# A nanobody against the ribonuclease P protein

A phenylalanine on a strand of the target, the ribonuclease P protein component from Microbacteriaceae, offers a binder both nonpolar packing and a backbone to pair with.

Target sequence: MGTPHSIVYLRARDSGAPTRFGFIVAKTVGNAVTRNLVRRRLRSVGRDVLATHATGVDVVIRALPGSPEVSWATLHEEISAGIDRGVKKQ

Starting nanobody: DVQLVESGGGLVQPGGSLRLSCAASGRTVSRYTMGWFRQAPGKAREFVVAIDRNGDTLDAVSLEGRFTISRDNAKNTVYLQINSLRPEDTAVYYCASPKKNSDFGGVLDEDYAYWGQGTLVTVSS

Structure prediction before any mutation:
Amino acid sequence: MGTPHSIVYLRARDSGAPTRFGFIVAKTVGNAVTRNLVRRRLRSVGRDVLATHATGVDVVIRALPGSPEVSWATLHEEISAGIDRGVKKQ
Amino acid sequence: DVQLVESGGGLVQPGGSLRLSCAASGRTVSRYTMGWFRQAPGKAREFVVAIDRNGDTLDAVSLEGRFTISRDNAKNTVYLQINSLRPEDTAVYYCASPKKNSDFGGVLDEDYAYWGQGTLVTVSS
């Protein structure tokens, strides 16, 4: 599932299985300082998402170029919406 | 045939650091995704971190960024650096590689075909 600043990859899991969340911040996103900023934000978004979707999915988020320029709140909203859309398709 | 051999495990104190190694044969570590998993006693196997052929890493949210993967292409070896070790990090650590490269990045252990024997890390107070 694509969003303006990330790609959301989903696979359904058995409905009792713990959700697993990972992320990729490719070198094309920016330099090491920029990538570390994006990683910190994605960890924070991931923790919030795991609190609300604790079971049933495996999620990988690939950050896109441009993601360092948007707020944490924007990333969170986009990723949450992408997950919700992906879960409905499952 | 692909073989992965982990080494470097041992007993460490909390707060310490450890570097694990995975020597590969039958597969070039720079051309395939290489990943690390761990399994604590009585727990399911858990994804830790992976590196793809482009050098991009797949990180797990649950592990707080204390785990860093790297590779040495000349030695055909992948490393896992573990910092700020906690008793919860006690586990057998496995090096793994999927049969083919995948955009999903390998958080799913069922996507991995080749596994090492594991190396034990014990963190004790």

Numbering runs sequentially along each chain. That phenylalanine is target Phe23, and the binder's CDR2 loop lies alongside it, while CDR3 covers target Val60 and reaches target Arg11 and Arg20.

Every structure and outcome here is computed, not measured. Each step starts from the best design so far. Changed residues are always the binder's, and their partners are the target's.

## CDR3 and the paired strand

Q: Step 1 makes Gly55Pro and Leu108Lys. Gly55 grazes Lys27, and Leu108 rests against Arg11 and Asp58. Is the prediction stronger binding, weaker binding or no change?

A: Far weaker, with no reliable placement on the target. Lysine may be repelled by Arg11, or proline may strain CDR2.

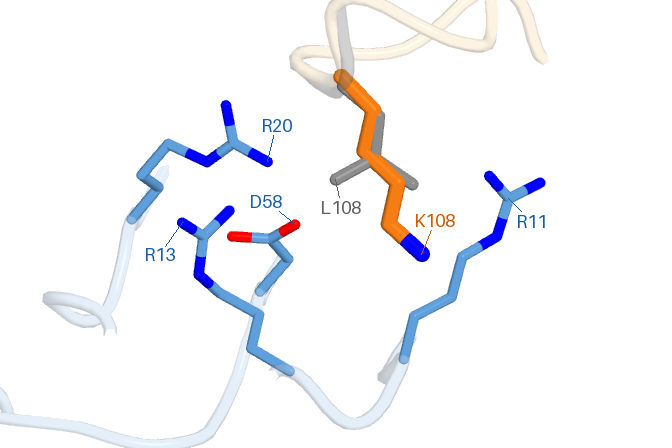
Leu108Lys overlaid on the earlier pose near target Arg11 and Asp58, with the old side chain gray, the new one orange and target residues blue. Each close-up shows one of several predicted models, with close polar atoms joined by dashes; the text counts only contacts that most of the models share.

Q: Step 2 makes Val107Ile, where valine touches Val60. Where does it land relative to the best design so far?

A: Above it in predicted binding, so it is kept. Isoleucine touches Arg20 as well as Val60, its extra carbon probably filling spare room. Target Arg43 loses binder Val61 but hydrogen-bonds to the backbone of binder Leu63.

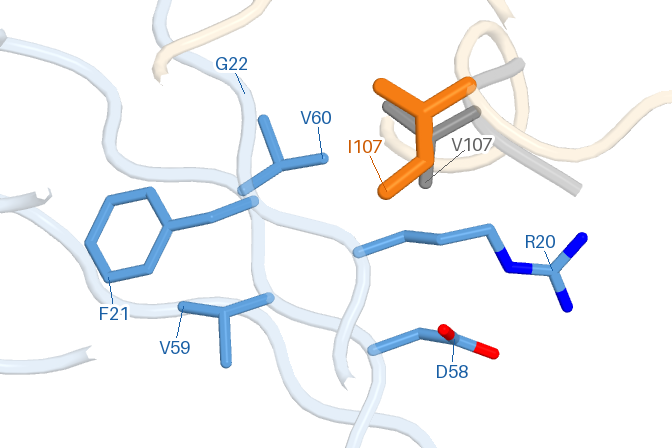
Val107Ile beside target Arg20, Phe21 and Val60.

Q: Step 3 makes Thr57Tyr and Leu58Gly. Thr57 skims Phe23, Ile24, Val25 and Arg39; Leu58 lies against Gly22, Phe23, Ile24 and Val60. Is binding unaffected?

A: No, predicted binding drops sharply. Tyr57 pairs with Val25's backbone and touches Arg39, but Gly58 makes little contact and binder Asp59 loses its salt bridge to Arg39. Either loss could explain the drop.

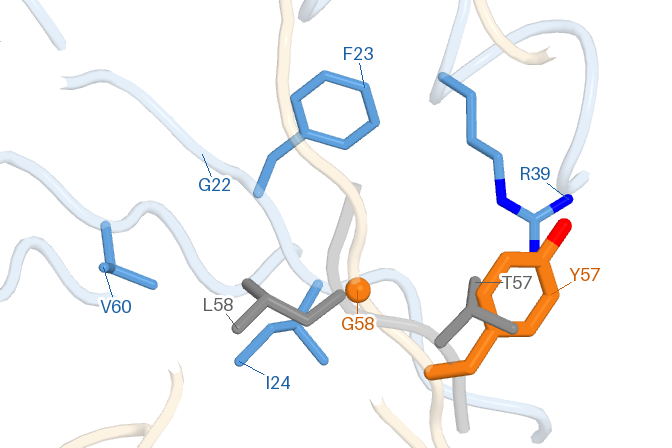
Thr57Tyr and Leu58Gly with target Phe23, Ile24 and Arg39.

Q: Step 4 makes Asp56Gly, Asp59Arg and Leu108Tyr. Asp56 touches Ala26 and hydrogen-bonds to Lys27's backbone, Asp59 pairs with Phe23's backbone and bridges to Arg39, and Leu108 meets Arg11, Arg20 and Asp58. Would the binder hold more firmly?

A: No, it is predicted to hold far less firmly, and no dependable pose emerges. One plausible cause is that Arg59 turns attraction to Arg39 into repulsion.

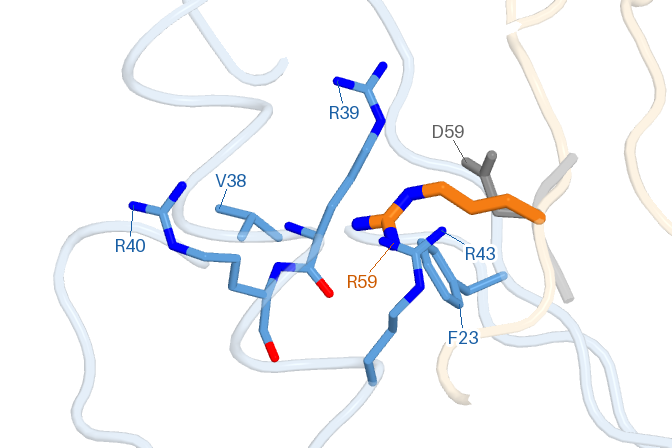
Asp59Arg overlaid on the earlier pose near target Phe23, Arg39 and Arg43.

Q: Step 5 makes Leu58Phe, Asp59Pro and Asp109Gly. Leu58 and Asp59 line the Phe23 strand, and Asp109 forms a salt bridge with Arg20. How does binding compare afterward?

A: It is computed to be far worse, with no settled pose. Proline lacks the amide hydrogen used in strand pairing, a possible cause alongside the two lost charges.

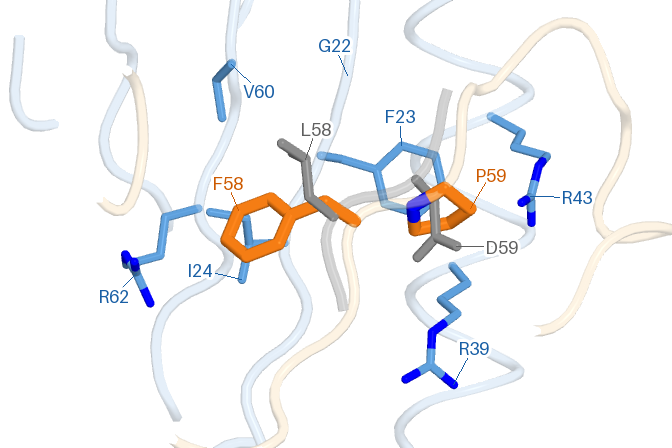
Leu58Phe and Asp59Pro overlaid on the earlier pose near target Phe23, Ile24 and Arg39.

Q: Step 6 makes Asp56Tyr, Asp59Trp and Glu110Trp, replacing acids that bond to Lys27, Arg39 and Arg20, respectively. Would this improve the binder?

A: Probably not; it looks far worse and cannot be placed reliably. Bulky, uncharged rings presumably suit this basic surface poorly.

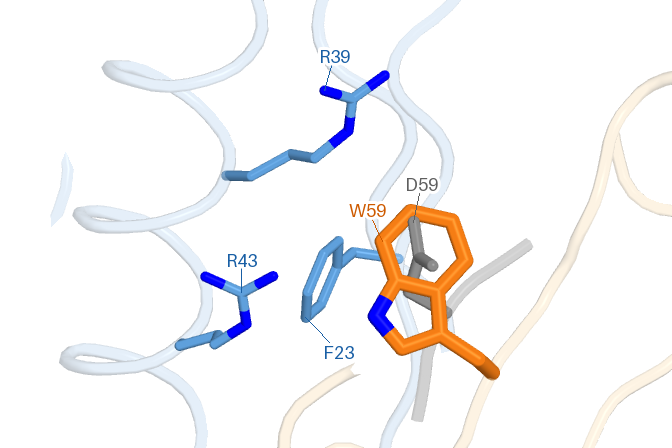
Asp59Trp with target Phe23, Arg39 and Arg43.

## The surface around target Val60

Q: Step 7 makes Gly55Asn and Ile107Trp. Gly55 brushes Lys27, and Ile107 sits against Arg20 and Val60. Is binding stronger, weaker or unchanged?

A: Weaker, by prediction. Asn55 has no lasting contact, while Trp107 adds Phe21, Gly22 and a hydrogen bond to Asp58. However, binder Asp59 loses its salt bridge and binder Leu63 its hydrogen bond, so the large ring may shift the whole binder.

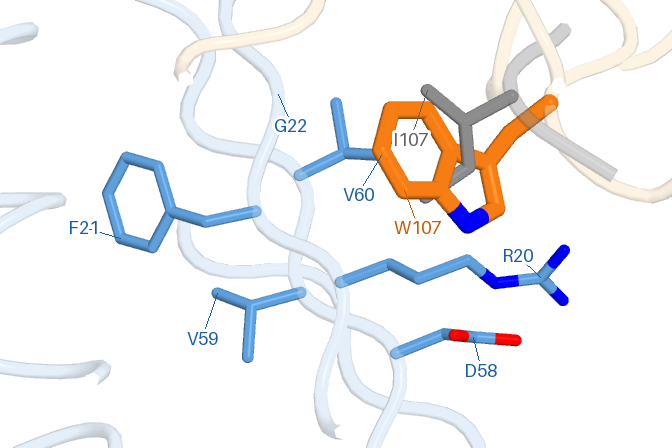
Ile107Trp among target Arg20, Phe21, Asp58 and Val60.

Q: Step 8 makes Phe104Val, Gly105Asn and Asp109Met. Phe104 covers Tyr9, Arg11, Asp58 and Val60, Gly105 has no regular partner, and Asp109 bridges to Arg20. Where does this variant land?

A: Below the best design so far in predicted binding. Val104 retains only Tyr9 and Val60, and neither other new residue engages the target. Reduced packing and the missing salt bridge may both matter.

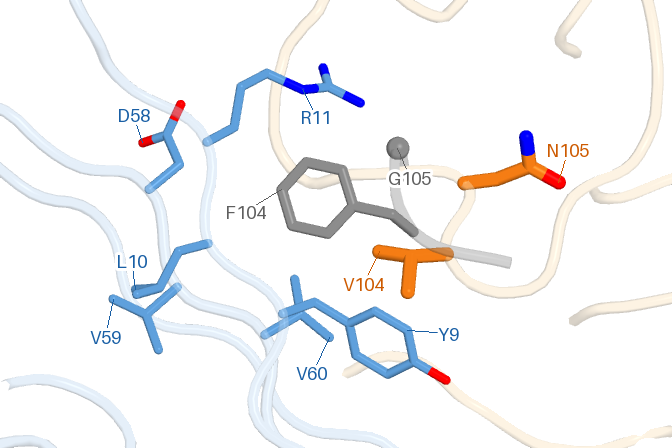
Phe104Val and Gly105Asn near target Tyr9, Arg11 and Val60.

Q: Step 9 makes Ile107Pro and Glu110Arg. Ile107 contacts Arg20 and Val60, and Glu110 bridges to Arg20. Is it true that binding stays the same?

A: No, it is expected to fall steeply, and the pose is uncertain. Arg110 may repel Arg20, and proline may distort the loop.

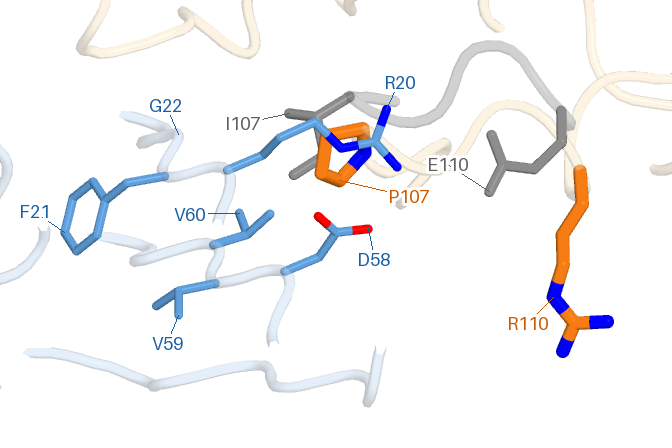
Ile107Pro and Glu110Arg with target Arg20 and Val60.

Q: Step 10 makes Asn54Asp and Ile107Leu. Asn54 just reaches Lys27, while Ile107 leans on Arg20 and Val60. Would these changes give a firmer hold?

A: Yes, a far firmer one is predicted, and both carry forward. Asp54 makes a backbone hydrogen bond to Lys27, Leu107 adds Phe21, and binder Glu110 takes over the Arg11 salt bridge from binder Asp111. Leucine's shape and the extra negative charge could each help.

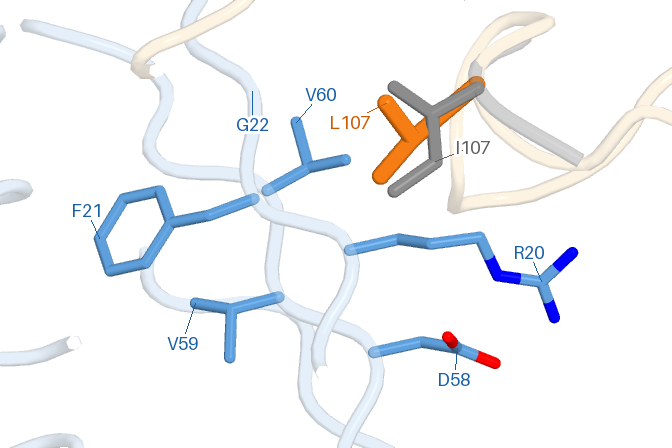
Ile107Leu beside target Arg20, Phe21 and Val60.

## CDR1 and the charged contacts

Q: Step 11 makes Val29Ile and Thr33Val in CDR1, where neither residue consistently touches the target. How does the variant compare?

A: Its modelled binding is far worse. Neither replacement engages the target, so the contacts do not explain this.

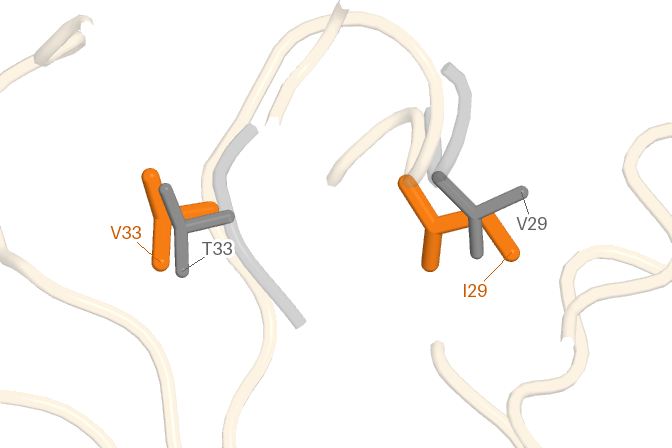
Val29Ile and Thr33Val, with no target residue close enough to draw.

Q: Step 12 makes Asp56Phe and Asp109His. Asp56 meets Ala26 and Lys27's backbone, and Asp109 bridges to Arg20. Would the binder be better?

A: Probably not; the prediction is far worse. Phe56 keeps Ala26 but loses the Lys27 hydrogen bond, and His109 offers Arg20 only a hydrogen bond. Weakened polar pairing is the likely cost.

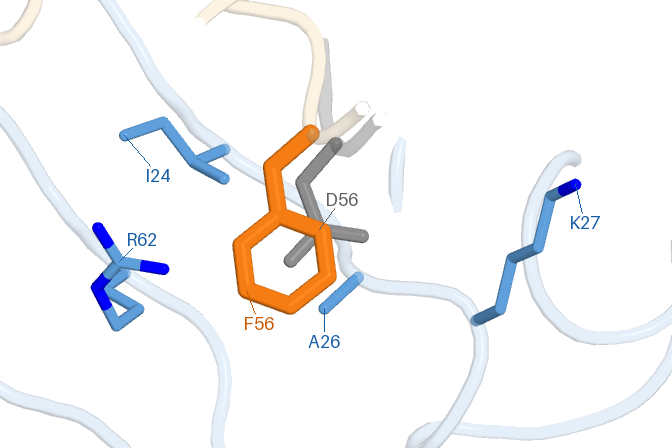
Asp56Phe near target Ala26 and Lys27.

Q: Step 13 makes Asp59Asn and Leu108Ile. Asp59 engages Phe23 and Arg39, and Leu108 now touches Arg20 and Asp58. Which bin fits: stronger, weaker or no change?

A: Weaker, as modelled. Asn59 keeps its Phe23 contacts but cannot form the salt bridge, which suggests that the charge matters. Ile108 also trades Arg20 for Arg11, and binder Glu110 loses Arg11, so the cause is not isolated.

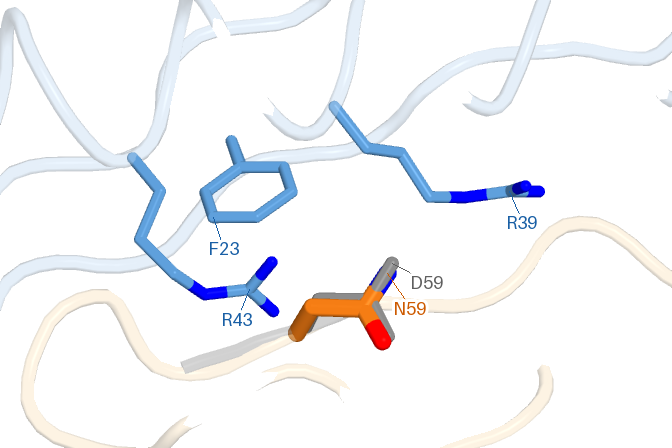
Asp59Asn with target Phe23, Arg39 and Arg43.

## Target Ile24 and the neighboring strands

Q: Step 14 makes Arg53Lys, Leu58Thr and Pro98Asn. Only Leu58 has steady partners: Gly22, Phe23, Ile24 and Val60. Where does the variant land?

A: Above the best design so far in predicted binding, and all three changes stay. Thr58 touches only Ile24, and Lys53 and Asn98 have no stable partners, leaving the gain unexplained by contacts. Threonine's preference for strands might contribute.

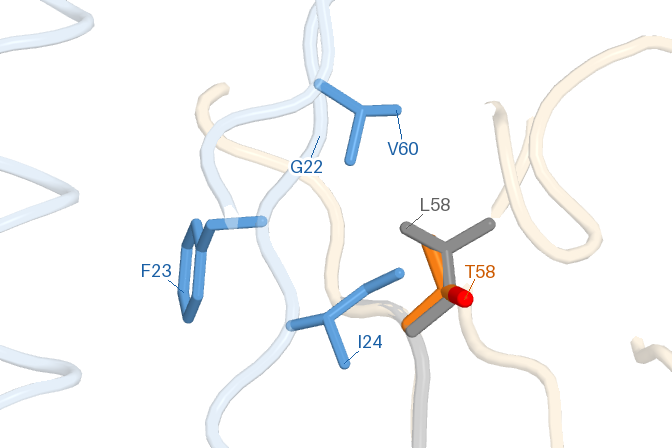
Leu58Thr beside target Phe23, Ile24 and Val60.

Q: Step 15 makes Thr58Leu and Leu107Val. Thr58 rests on Ile24, and Leu107 on Arg20, Phe21 and Val60. Does restoring these starting residues leave binding unaffected?

A: No, computed binding drops greatly. Leu58 still meets Ile24, but Val107 reaches only Val60. Valine is probably too short, as step 2 suggests, though position 58 may contribute.

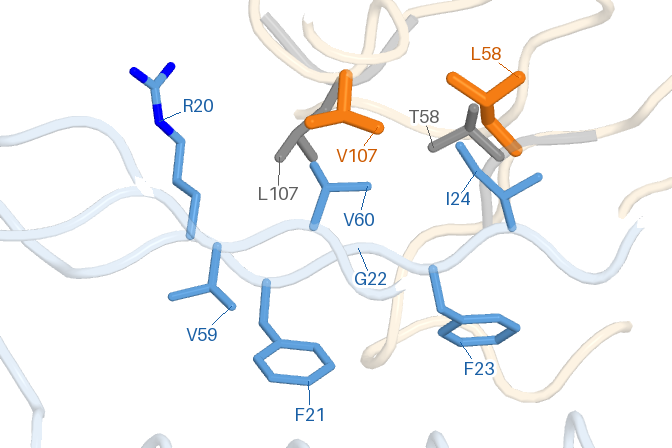
Leu107Val and Thr58Leu with target Arg20, Phe21, Ile24 and Val60.

Q: Step 16 makes Thr58Ile, Lys100Ala and Gly105Gln. Thr58 contacts Ile24, Gly105 grazes it, and Lys100 has no steady partner. Would the hold be firmer?

A: No, it is predicted to be far looser. Ile58 keeps Ile24, while Gln105 touches Tyr9, Ile24 and Val60 and hydrogen-bonds to Arg62. Binder Asp103 loses Tyr9 and binder Val61 loses Gly22, perhaps because glutamine crowds the interface.

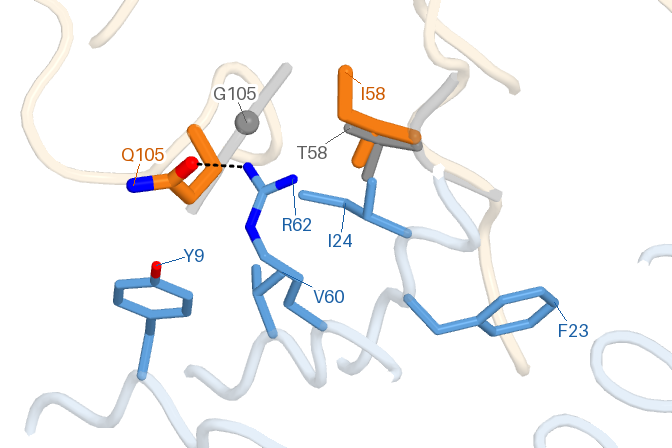
Gly105Gln and Thr58Ile near target Tyr9, Ile24, Val60 and Arg62.

Q: Step 17 makes Phe104Val and Leu108Gln. Phe104 spans Tyr9 to Arg11 and Asp58 to Val60; Leu108 touches Arg20 and Asp58. How does binding compare?

A: It is predicted to be far worse. Gln108 hydrogen-bonds to Arg11 and Asp58, but Val104 makes no lasting contact. The new bonds probably cannot replace the ring's broad packing.

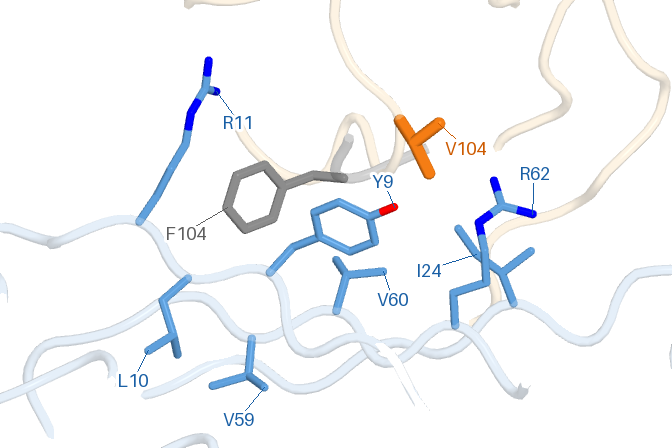
Phe104Val with target Tyr9, Leu10, Arg11 and Val60.

## The whole interface

The best design overall comes from step 14. It carries Arg53Lys, Asn54Asp, Leu58Thr, Pro98Asn and Val107Leu, has a confidently modelled interface, and is predicted to bind far better than the start.

Final sequence: DVQLVESGGGLVQPGGSLRLSCAASGRTVSRYTMGWFRQAPGKAREFVVAIDKDGDTTDAVSLEGRFTISRDNAKNTVYLQINSLRPEDTAVYYCASNKKNSDFGGLLDEDYAYWGQGTLVTVSS

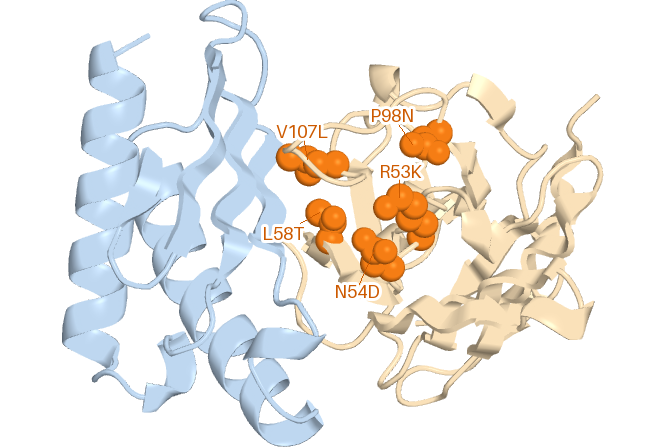
The final complex, with the target pale blue, the binder pale orange and side chains that differ from the start as orange spheres.

The predictions favor a binder whose Asp59 and Val61 pair backbones with target Phe23 and Phe21. Around target Val60, they favor an aromatic ring at binder position 104 and a medium aliphatic side chain at 107, with leucine retained at 108. Acids at binder 59, 109 and 110 complement target Arg39, Arg20 and Arg11, while binder Asp56 bonds to target Lys27's backbone. Binder Asp54, Thr58 and Leu107 belong to favored combinations, but only Val107Ile is tested alone.

The predictions disfavor variants that remove those acids, shrink binder Phe104, enlarge binder Gly105, put tryptophan at 107 or bring proline into the interface. Extra contacts need not help when existing ones are lost, and even CDR1 changes away from the target can be costly.